Mutating a minibinder against an archaeal lipoate--protein ligase

A phenylalanine on one strand of the target, an archaeal lipoate--protein ligase, offered an aromatic ring in the middle of a site otherwise rich in charges. A helical minibinder of 77 residues was modelled against this site and mutated in rounds, each starting from the best design so far, here called the template. No affinity experiment backed these outcomes, and both they and the structures were predictions.

Target sequence: MEQKNGILSAEYKVKGGKLLRCTLRLDNDVISSIKITGDFFMYPEEKIESLEKILTDVEMSEEKVRRKINDFFNSNVQVVGAGSEDFVKLIMSVSSD

Starting binder: NNLENVPMSPEARRGAESTLEEILAFMRKRMGLEGVSERESKIRILRELLAKAEKGRGLSREVRVAAREELERLERQ

In silico complex, binder last:
């Protein structure tokens, strides 16, 4: 399978009508940048930047993305509105045809 | 940034309002405002959230709109 490059976006609907969005750039199947927005709140608030950073330079595979997200959720952060699986599904949905 | 004029679907409104309720409850505990009236605590929290939303933190447009409407409502009381 040919490696993916380019800017991809997705939206993912969480139960209760909440919406998550992301835009990411892939360089040879690796996330080179990512921005995540949506109906969630993180405390401390700057932790969204930490999530985006931990996902940078990560190969776009479910196993690797899930591991990074789970590590993030096990850190000193509280997330309101969405859970770790919601972010995994959001990110992996950018590869759906 | 004039996306506030885009109509909000009933589903998006419900999601934003539900998220806002969760945020208010969470922040009341985190900021130690249990000894303050609910109205006063909400006003303080909403002002904080809206001031920080200008920096592109993780709040959606829909949640920001709901927050602004609630703050205006409470301040008129």
């Amino acid at each position: 399978m040919e490696q993916k490059n380019g800017i991809l976006s997705a939206e993912y609907k969480v139960k209760g009508g909440k919406l998550l969005r992301c835009t990411l750039r892939l360089d040879n199947d690796v996330i080179s940048s990512i921005k995540i927005t949506g109906d969630f709140f993180m405390y401390p608030e700057e932790k969204i930047e930490s999530l985006e950073k931990i996902l940078t330079d990560v190969e776009m595979s479910e196993e690797k993305v899930r591991r990074k997200i789970n590590d993030f959720f096990n850190s000193n952060v509280q997330v309101v509105g969405a859970g770790s699986e919601d972010f995994v599904k959001l990110i992996m949905s950018v590869s759906s045809d | 940034n004039n996306l506030e004029n885009v109509p909000m679907s009933p589903e998006a409104r419900r999601g934003a309002e539900s998220t806002l309720e969760e945020i208010l409850a969470f922040m009341r505990k985190r900021m130690g405002l249990e000894g303050v009236s609910e109205r006063e605590s909400k006003i303080r929290i909403l002002r904080e959230l809206l001031a920080k939303a200008e920096k592109g933190r993780g709040l959606s447009r829909e949640v920001r709109v709901a927050a602004r409407e609630e703050l205006e409502r409470l301040e008129r009381q």

The ring belonged to target Phe41, and binder Ile23, Phe26, Met27, Leu49 and Leu59 gathered around it. Binder Glu11, Glu22 and Glu62 formed salt bridges with target Lys13, Lys18 and Arg21, respectively. Binder Ser60 and Val63 rested against target Asp39.

Round 1. L59N left computed binding about level, and the starting design remained the template. Leu59, in the loop between the binder's second and third helices, had leaned on target Phe41, whereas asparagine only grazed target Gly38, Phe40 and Phe41. The leucine contact seemed dispensable, perhaps because other nonpolar side chains already covered the ring.

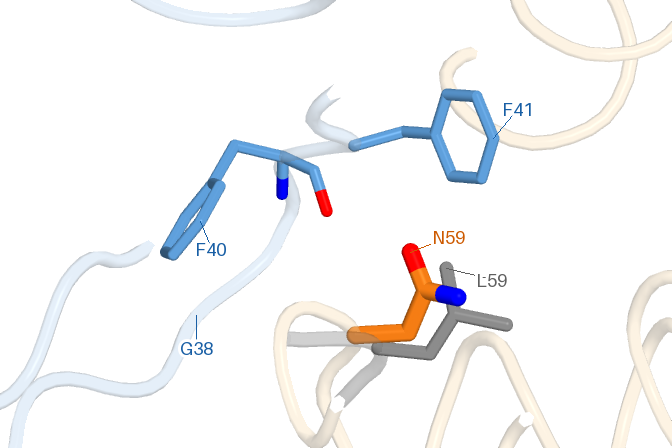
L59N beside target Gly38, Phe40 and Phe41, with the old side chain in gray, the new one in orange and target residues in blue. Dashes in these pictures mark polar contacts in a single prediction; the text counts only contacts that most of the models share.

Round 2. With G58P, computed binding went up, and the mutant became the template. Gly58, in the same binder loop, had brushed target Gly38 and Phe40, and proline made no lasting contact in this model. The contacts did not explain the gain, though proline's restricted backbone may have steadied the loop.

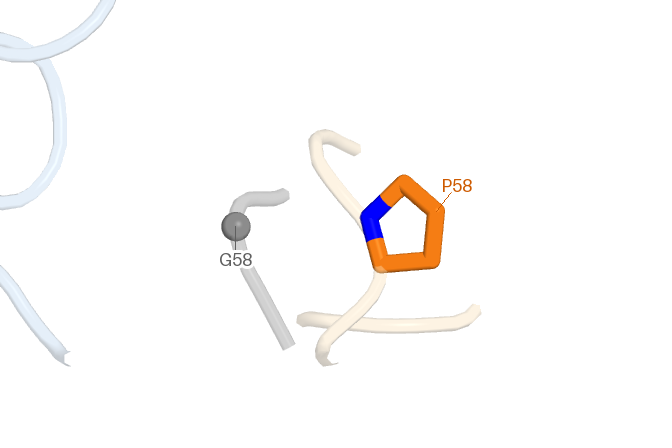
G58P, with the old binder laid onto the new pose and no target residue near enough to draw.

Round 3. E22P sent computed binding far down and was discarded. Glu22, on the binder's first helix, had paired with target Lys18 and hydrogen-bonded to the backbone of target Gly81. The mutant could not be placed reliably. Proline removes the charge and tends to disrupt helices, so either effect could have been responsible.

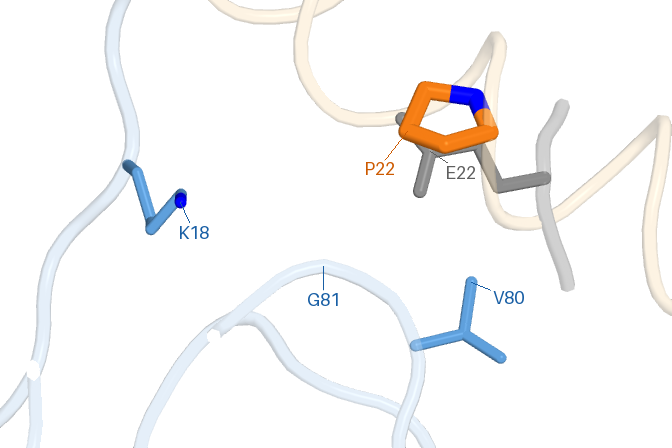
E22P with target Lys18, Val80 and Gly81.

Round 4. After V63N, computed binding went down, so valine stayed. From the binder's third helix, Val63 had sat against target Asp39. Asparagine can in principle hydrogen-bond to an aspartate, but the mutant's placement was uncertain, suggesting that compact nonpolar packing served better here.

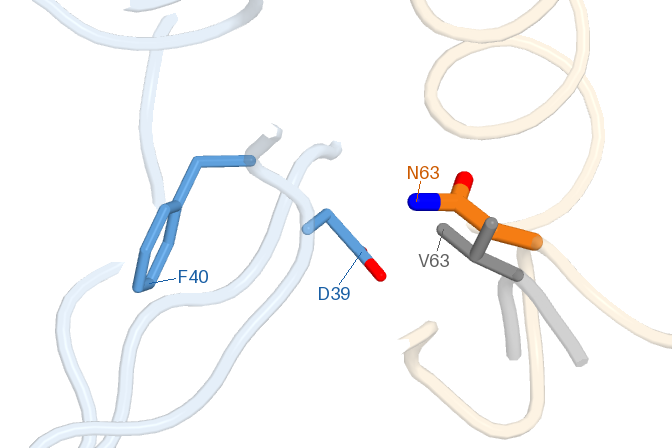
V63N with target Asp39 and Phe40.

Round 5. E22Q and E62Q together took computed binding down sharply, and neither was kept. Binder Glu22 had bridged to target Lys18, while Glu62, on the third helix, lay near the like charge of target Asp39. Glutamine keeps roughly the shape of glutamate without its charge, yet no dependable pose emerged. Lost attraction probably outweighed any relief from repulsion, although the two mutations were not separated.

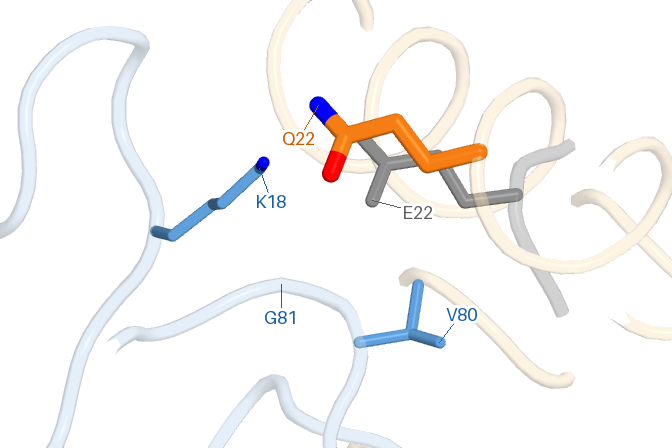
E22Q with target Lys18, Val80 and Gly81.

Round 6. V63T brought computed binding down, leaving the template unchanged. Threonine is branched like valine and similar in size, but the binder no longer settled clearly on the target. As with asparagine, a polar group appeared to be a poor substitute for the hydrocarbon resting on target Asp39.

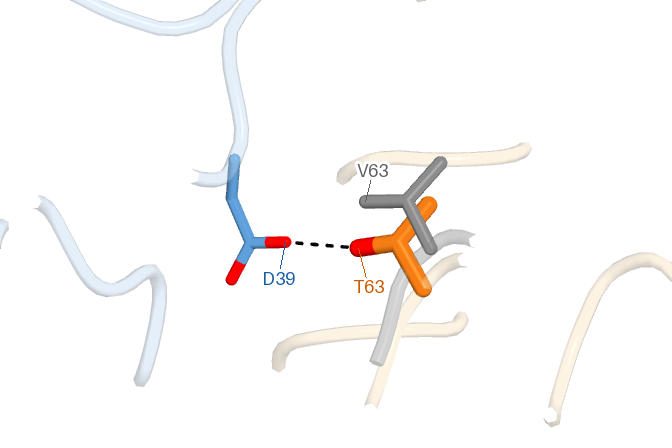
V63T with target Asp39.

Round 7. With E22H, computed binding went down steeply, and glutamate was retained. No trustworthy pose remained to show anything replacing the links to target Lys18 and Gly81. Histidine is bulky and mostly neutral, so this result suggested that binder position 22 needed glutamate's charge and shape as well as an intact helix.

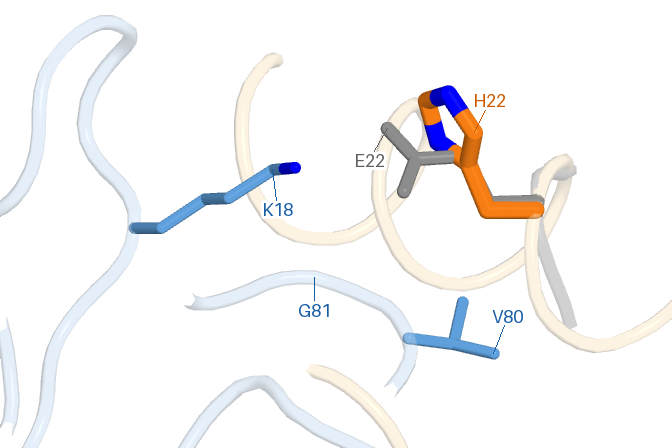
E22H laid onto the earlier design's pose, with target Lys18, Val80 and Gly81.

Round 8. Combining I23L with V63K drove computed binding far down, and both were dropped. Binder Ile23, on the first helix, had contacted target Phe41, and binder Val63 had met target Asp39. Lysine offered a charge complementary to that aspartate, but the mutant found no convincing position. Lysine's length, leucine's different branching, or both may have spoiled the fit.

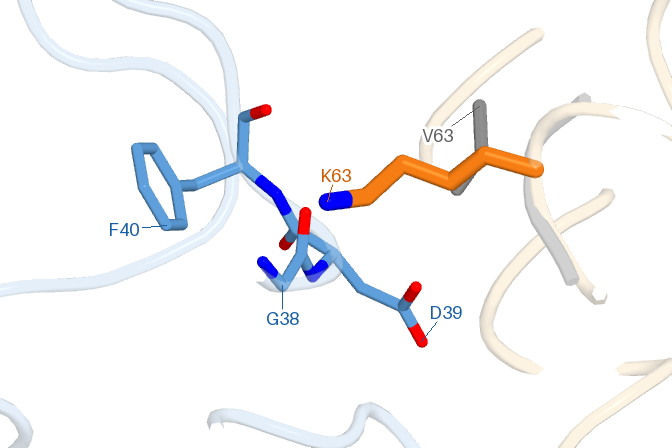
V63K laid onto the earlier design's pose, with target Gly38, Asp39 and Phe40.

Round 9. P7Y and A12E were introduced together, and computed binding went up, so both entered the template. Binder position 7, in the opening loop, made no stable contact before or after. On the first helix, Ala12 had only skimmed target Gly17, whereas the longer glutamate lay against target Leu19. That added packing was a plausible cause, but an indirect contribution from the tyrosine could not be excluded.

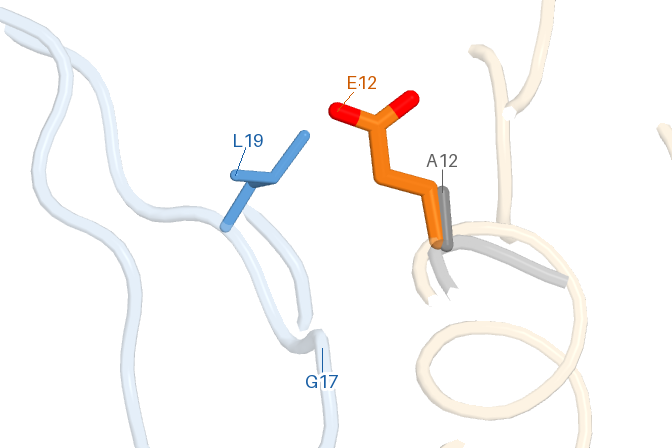
A12E with target Gly17 and Leu19.

Round 10. G56R sent computed binding up sharply and was carried forward. This glycine in the binder's loop had made no persistent contact. Arginine lay along target Ile48 and Glu49, hydrogen-bonded to the backbone of target Ile36 and formed a salt bridge with target Glu52. Its long stem and charged, hydrogen-donating tip apparently suited this acidic helix enough to offset the nearby positive charge of target Lys35. Binder Arg57 also took over from binder Lys52 as the salt-bridge partner of target Glu45.

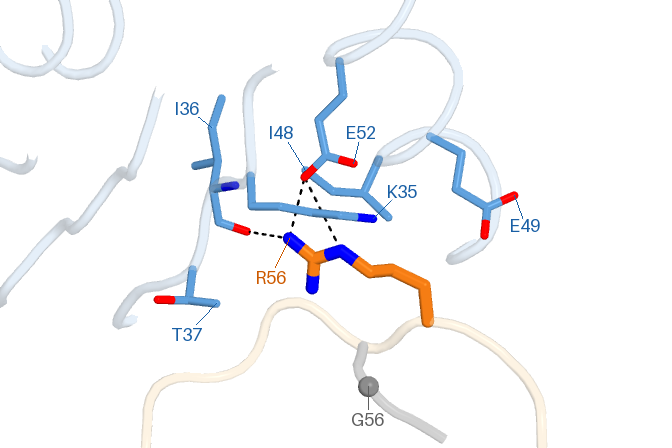
G56R, with the old binder laid onto the new pose, among target Lys35, Ile36, Ile48, Glu49 and Glu52.

Round 11. With E54P and K55R, computed binding went up, and the pair joined the template. Binder loop position 54 had no steady contact in either form. Lys55 had scarcely reached target Glu45, while arginine lay against target Glu46 and formed a salt bridge with it, although binder Arg56 left target Ile48. The gain could have come from the new charge pair, a stiffer loop, or both.

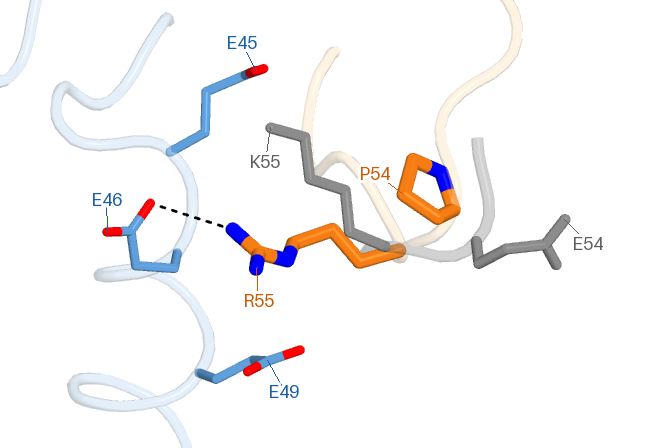
K55R and E54P with target Glu45, Glu46 and Glu49.

Round 12. E11N plus E22D took computed binding far down, and the template stood. On the binder's first helix, Glu11 had bridged to target Lys13 and rested on target Gly17, but asparagine merely brushed the glycine. The backbone hydrogen bond between binder Gly15 and target Gly16 also disappeared. Binder Asp22 still paired with target Lys18, which pointed toward position 11 without clearing the shorter aspartate.

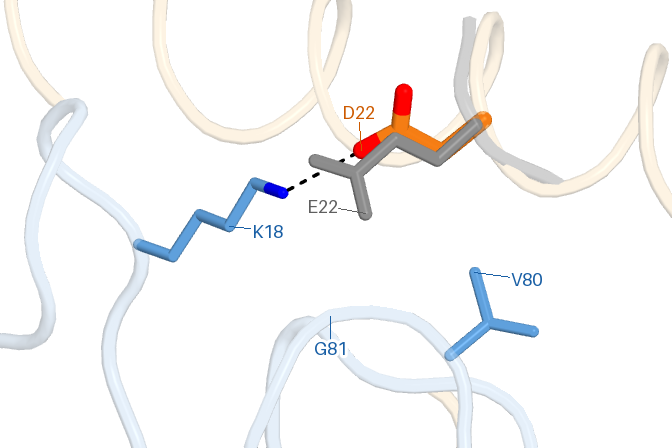
E22D with target Lys18, Val80 and Gly81.

Round 13. Under G15A and R56L, computed binding went down, and neither was adopted. On the binder's first helix, Ala15 touched target Lys18 in place of glycine's backbone bond to target Gly16. Binder Leu56 lay against target Phe41 and Glu45, giving up arginine's bonds to target Ile36 and Glu52. Both positions had traded polar bonds for packing, apparently a poor exchange overall.

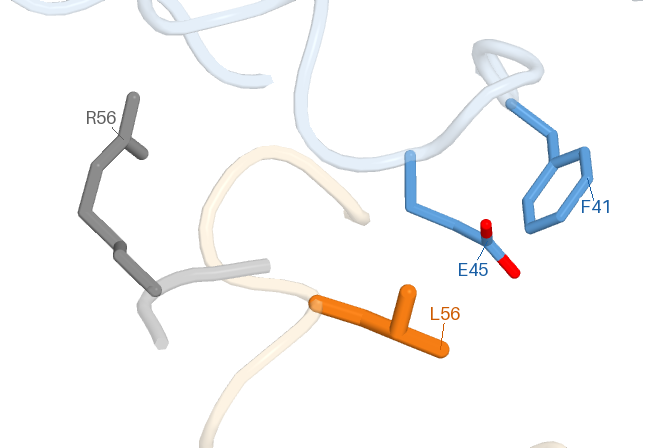
R56L, with the old binder laid onto the new pose, beside target Phe41 and Glu45.

Round 14. P58L with E62A pulled computed binding down heavily and was set aside. In the current template, binder Pro58 made a backbone hydrogen bond to target Gly38 and nestled against target Phe40 and Ile48. Leucine spread over more surface but lost that bond. At binder position 62, alanine gave up the salt bridge to target Arg21 and the contact with target Leu19. Broader nonpolar contact seemingly could not make up for these losses.

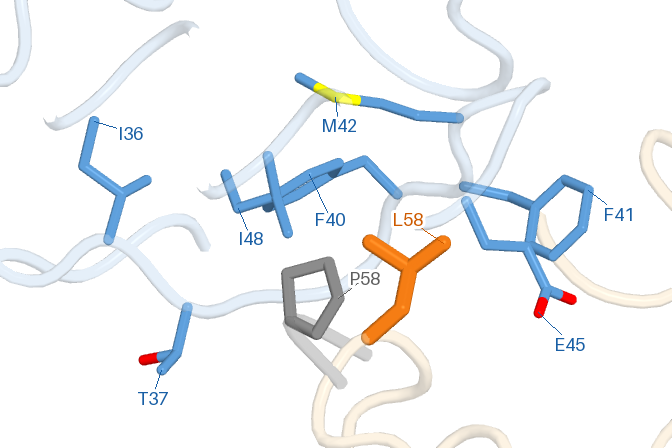
P58L with target Phe40, Phe41, Met42, Glu45 and Ile48.

Round 15. When E11R was paired with R55H, computed binding went far down, and the template was kept. Binder Arg11 put a positive charge beside target Lys13, where there had been a salt bridge, and binder His55 lost hold of target Glu46. Either change could have hurt, and a new bridge from binder Glu12 to target Arg21 did not compensate.

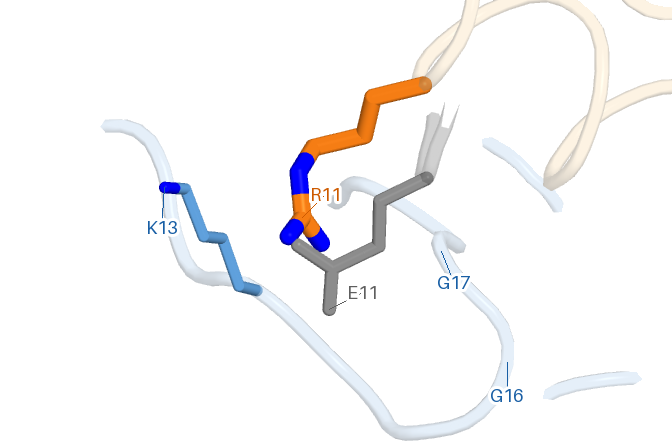
E11R with target Lys13, Gly16 and Gly17.

Round 16. E11R, this time with E12L, brought computed binding down steeply, and both were rejected. Binder Arg11 again faced target Lys13. Binder Leu12 still contacted target Leu19 but lacked the salt bridge that Glu12 by now made with target Lys13. The binder's backbone bond to target Gly16 was lost too. Together with rounds 12 and 15, this suggested that the lysine needed acidic partners.

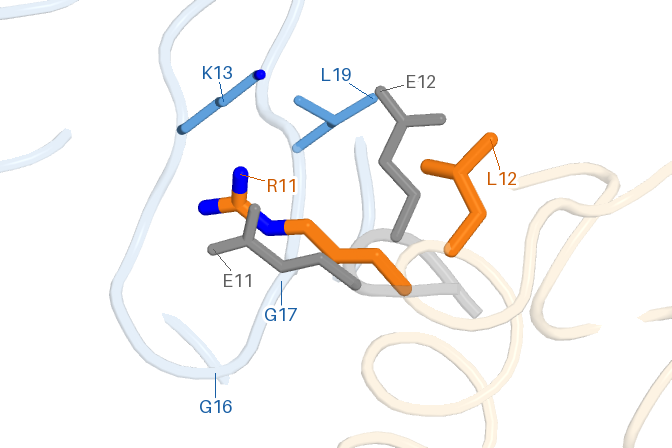
E12L and E11R with target Lys13, Gly16, Gly17 and Leu19.

Round 17. F26H and E62N sent computed binding far down and were not retained. Phe26, on the binder's first helix, had spanned target Phe41, Tyr43, Gln78 and Val80, and the smaller, more polar histidine lost the aromatic partners. Binder Asn62 let go of target Leu19 and Arg21, much as alanine had. Both losses probably mattered, though their shares were unknown.

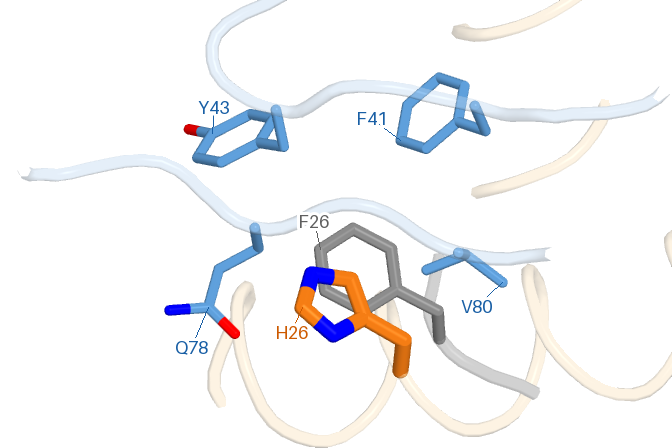
F26H with target Phe41, Tyr43, Gln78 and Val80.

Round 18. After R56K and R57M, computed binding went down, so both arginines stayed. Binder Lys56 kept the charge but only grazed target Glu45, without the bonds to target Ile36 and Glu52. Binder Met57 lay on target Phe41 instead of pairing with target Glu45. The loop appeared to benefit from arginine's reach and hydrogen bonding, although neither mutation was tested alone.

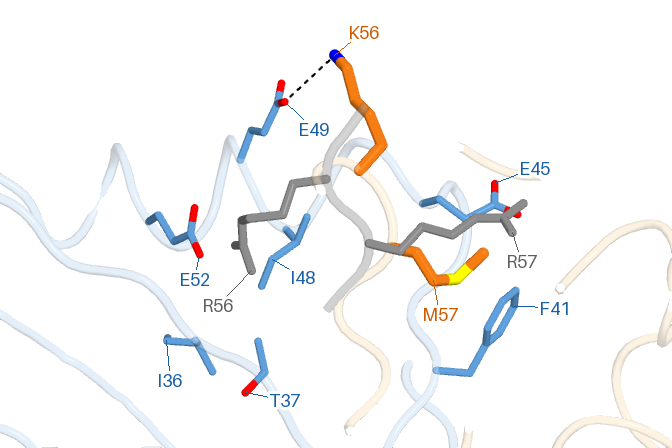
R56K and R57M with target Ile36, Phe41, Glu45 and Glu52.

Round 19. T19S moved computed binding down, and threonine remained. Thr19, on the binder's first helix, had rested on target Asp39. Serine kept that contact, hydrogen-bonded to the same residue's backbone and touched target Lys18, so the local contacts did not explain the decline. Binder Glu11 and Glu12 did lose their packing against target Gly17 and Leu19, possibly because the helix shifted.

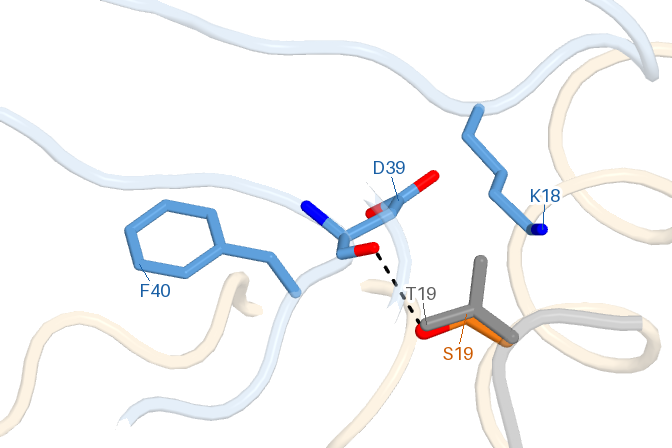
T19S with target Lys18, Asp39 and Phe40.

The best design overall was the template from round 11, carrying P7Y, A12E, E54P, K55R, G56R and G58P. Its computed binding had gone far up from the start, and its interface was predicted with confidence.

Final binder: NNLENVYMSPEERRGAESTLEEILAFMRKRMGLEGVSERESKIRILRELLAKAPRRRPLSREVRVAAREELERLERQ

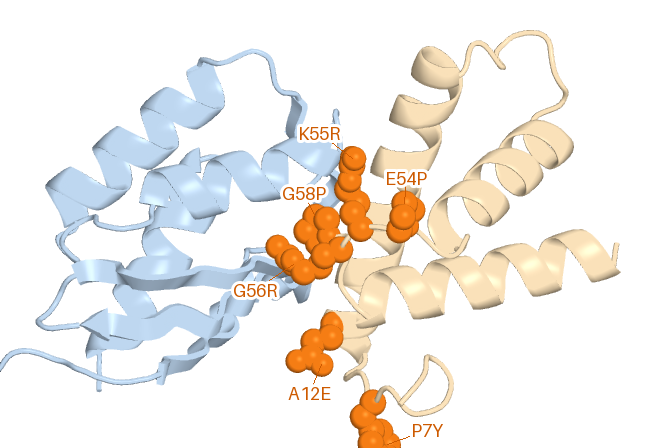
The whole final complex, with the target in pale blue, the binder in pale orange and side chains that differ from the start as orange spheres.

The predictions favored a nonpolar center flanked by matched charges. Binder Ile23, Phe26, Met27 and Leu49 covered target Phe41, with the large ring of Phe26 also reaching target Tyr43, while binder position 59 tolerated a polar residue. On the basic flank, the preferred binder residues were glutamates at 11 and 12 for target Lys13, at 22 for target Lys18 and at 62 for target Arg21. On the acidic flank, they were arginines at 55, 56 and 57 for target Glu46, Glu52 and Glu45, respectively. Single mutations gave the strongest support to binder Glu22 and Arg56.

The models also favored proline at binder position 58, and threonine at 19 and valine at 63 against target Asp39, along with backbone hydrogen bonds to target Gly16 and Gly38. They argued against neutralizing or reversing the binder's interface glutamates, replacing its loop arginines, putting a polar side chain at position 63, or giving up well-placed polar bonds for extra nonpolar contact.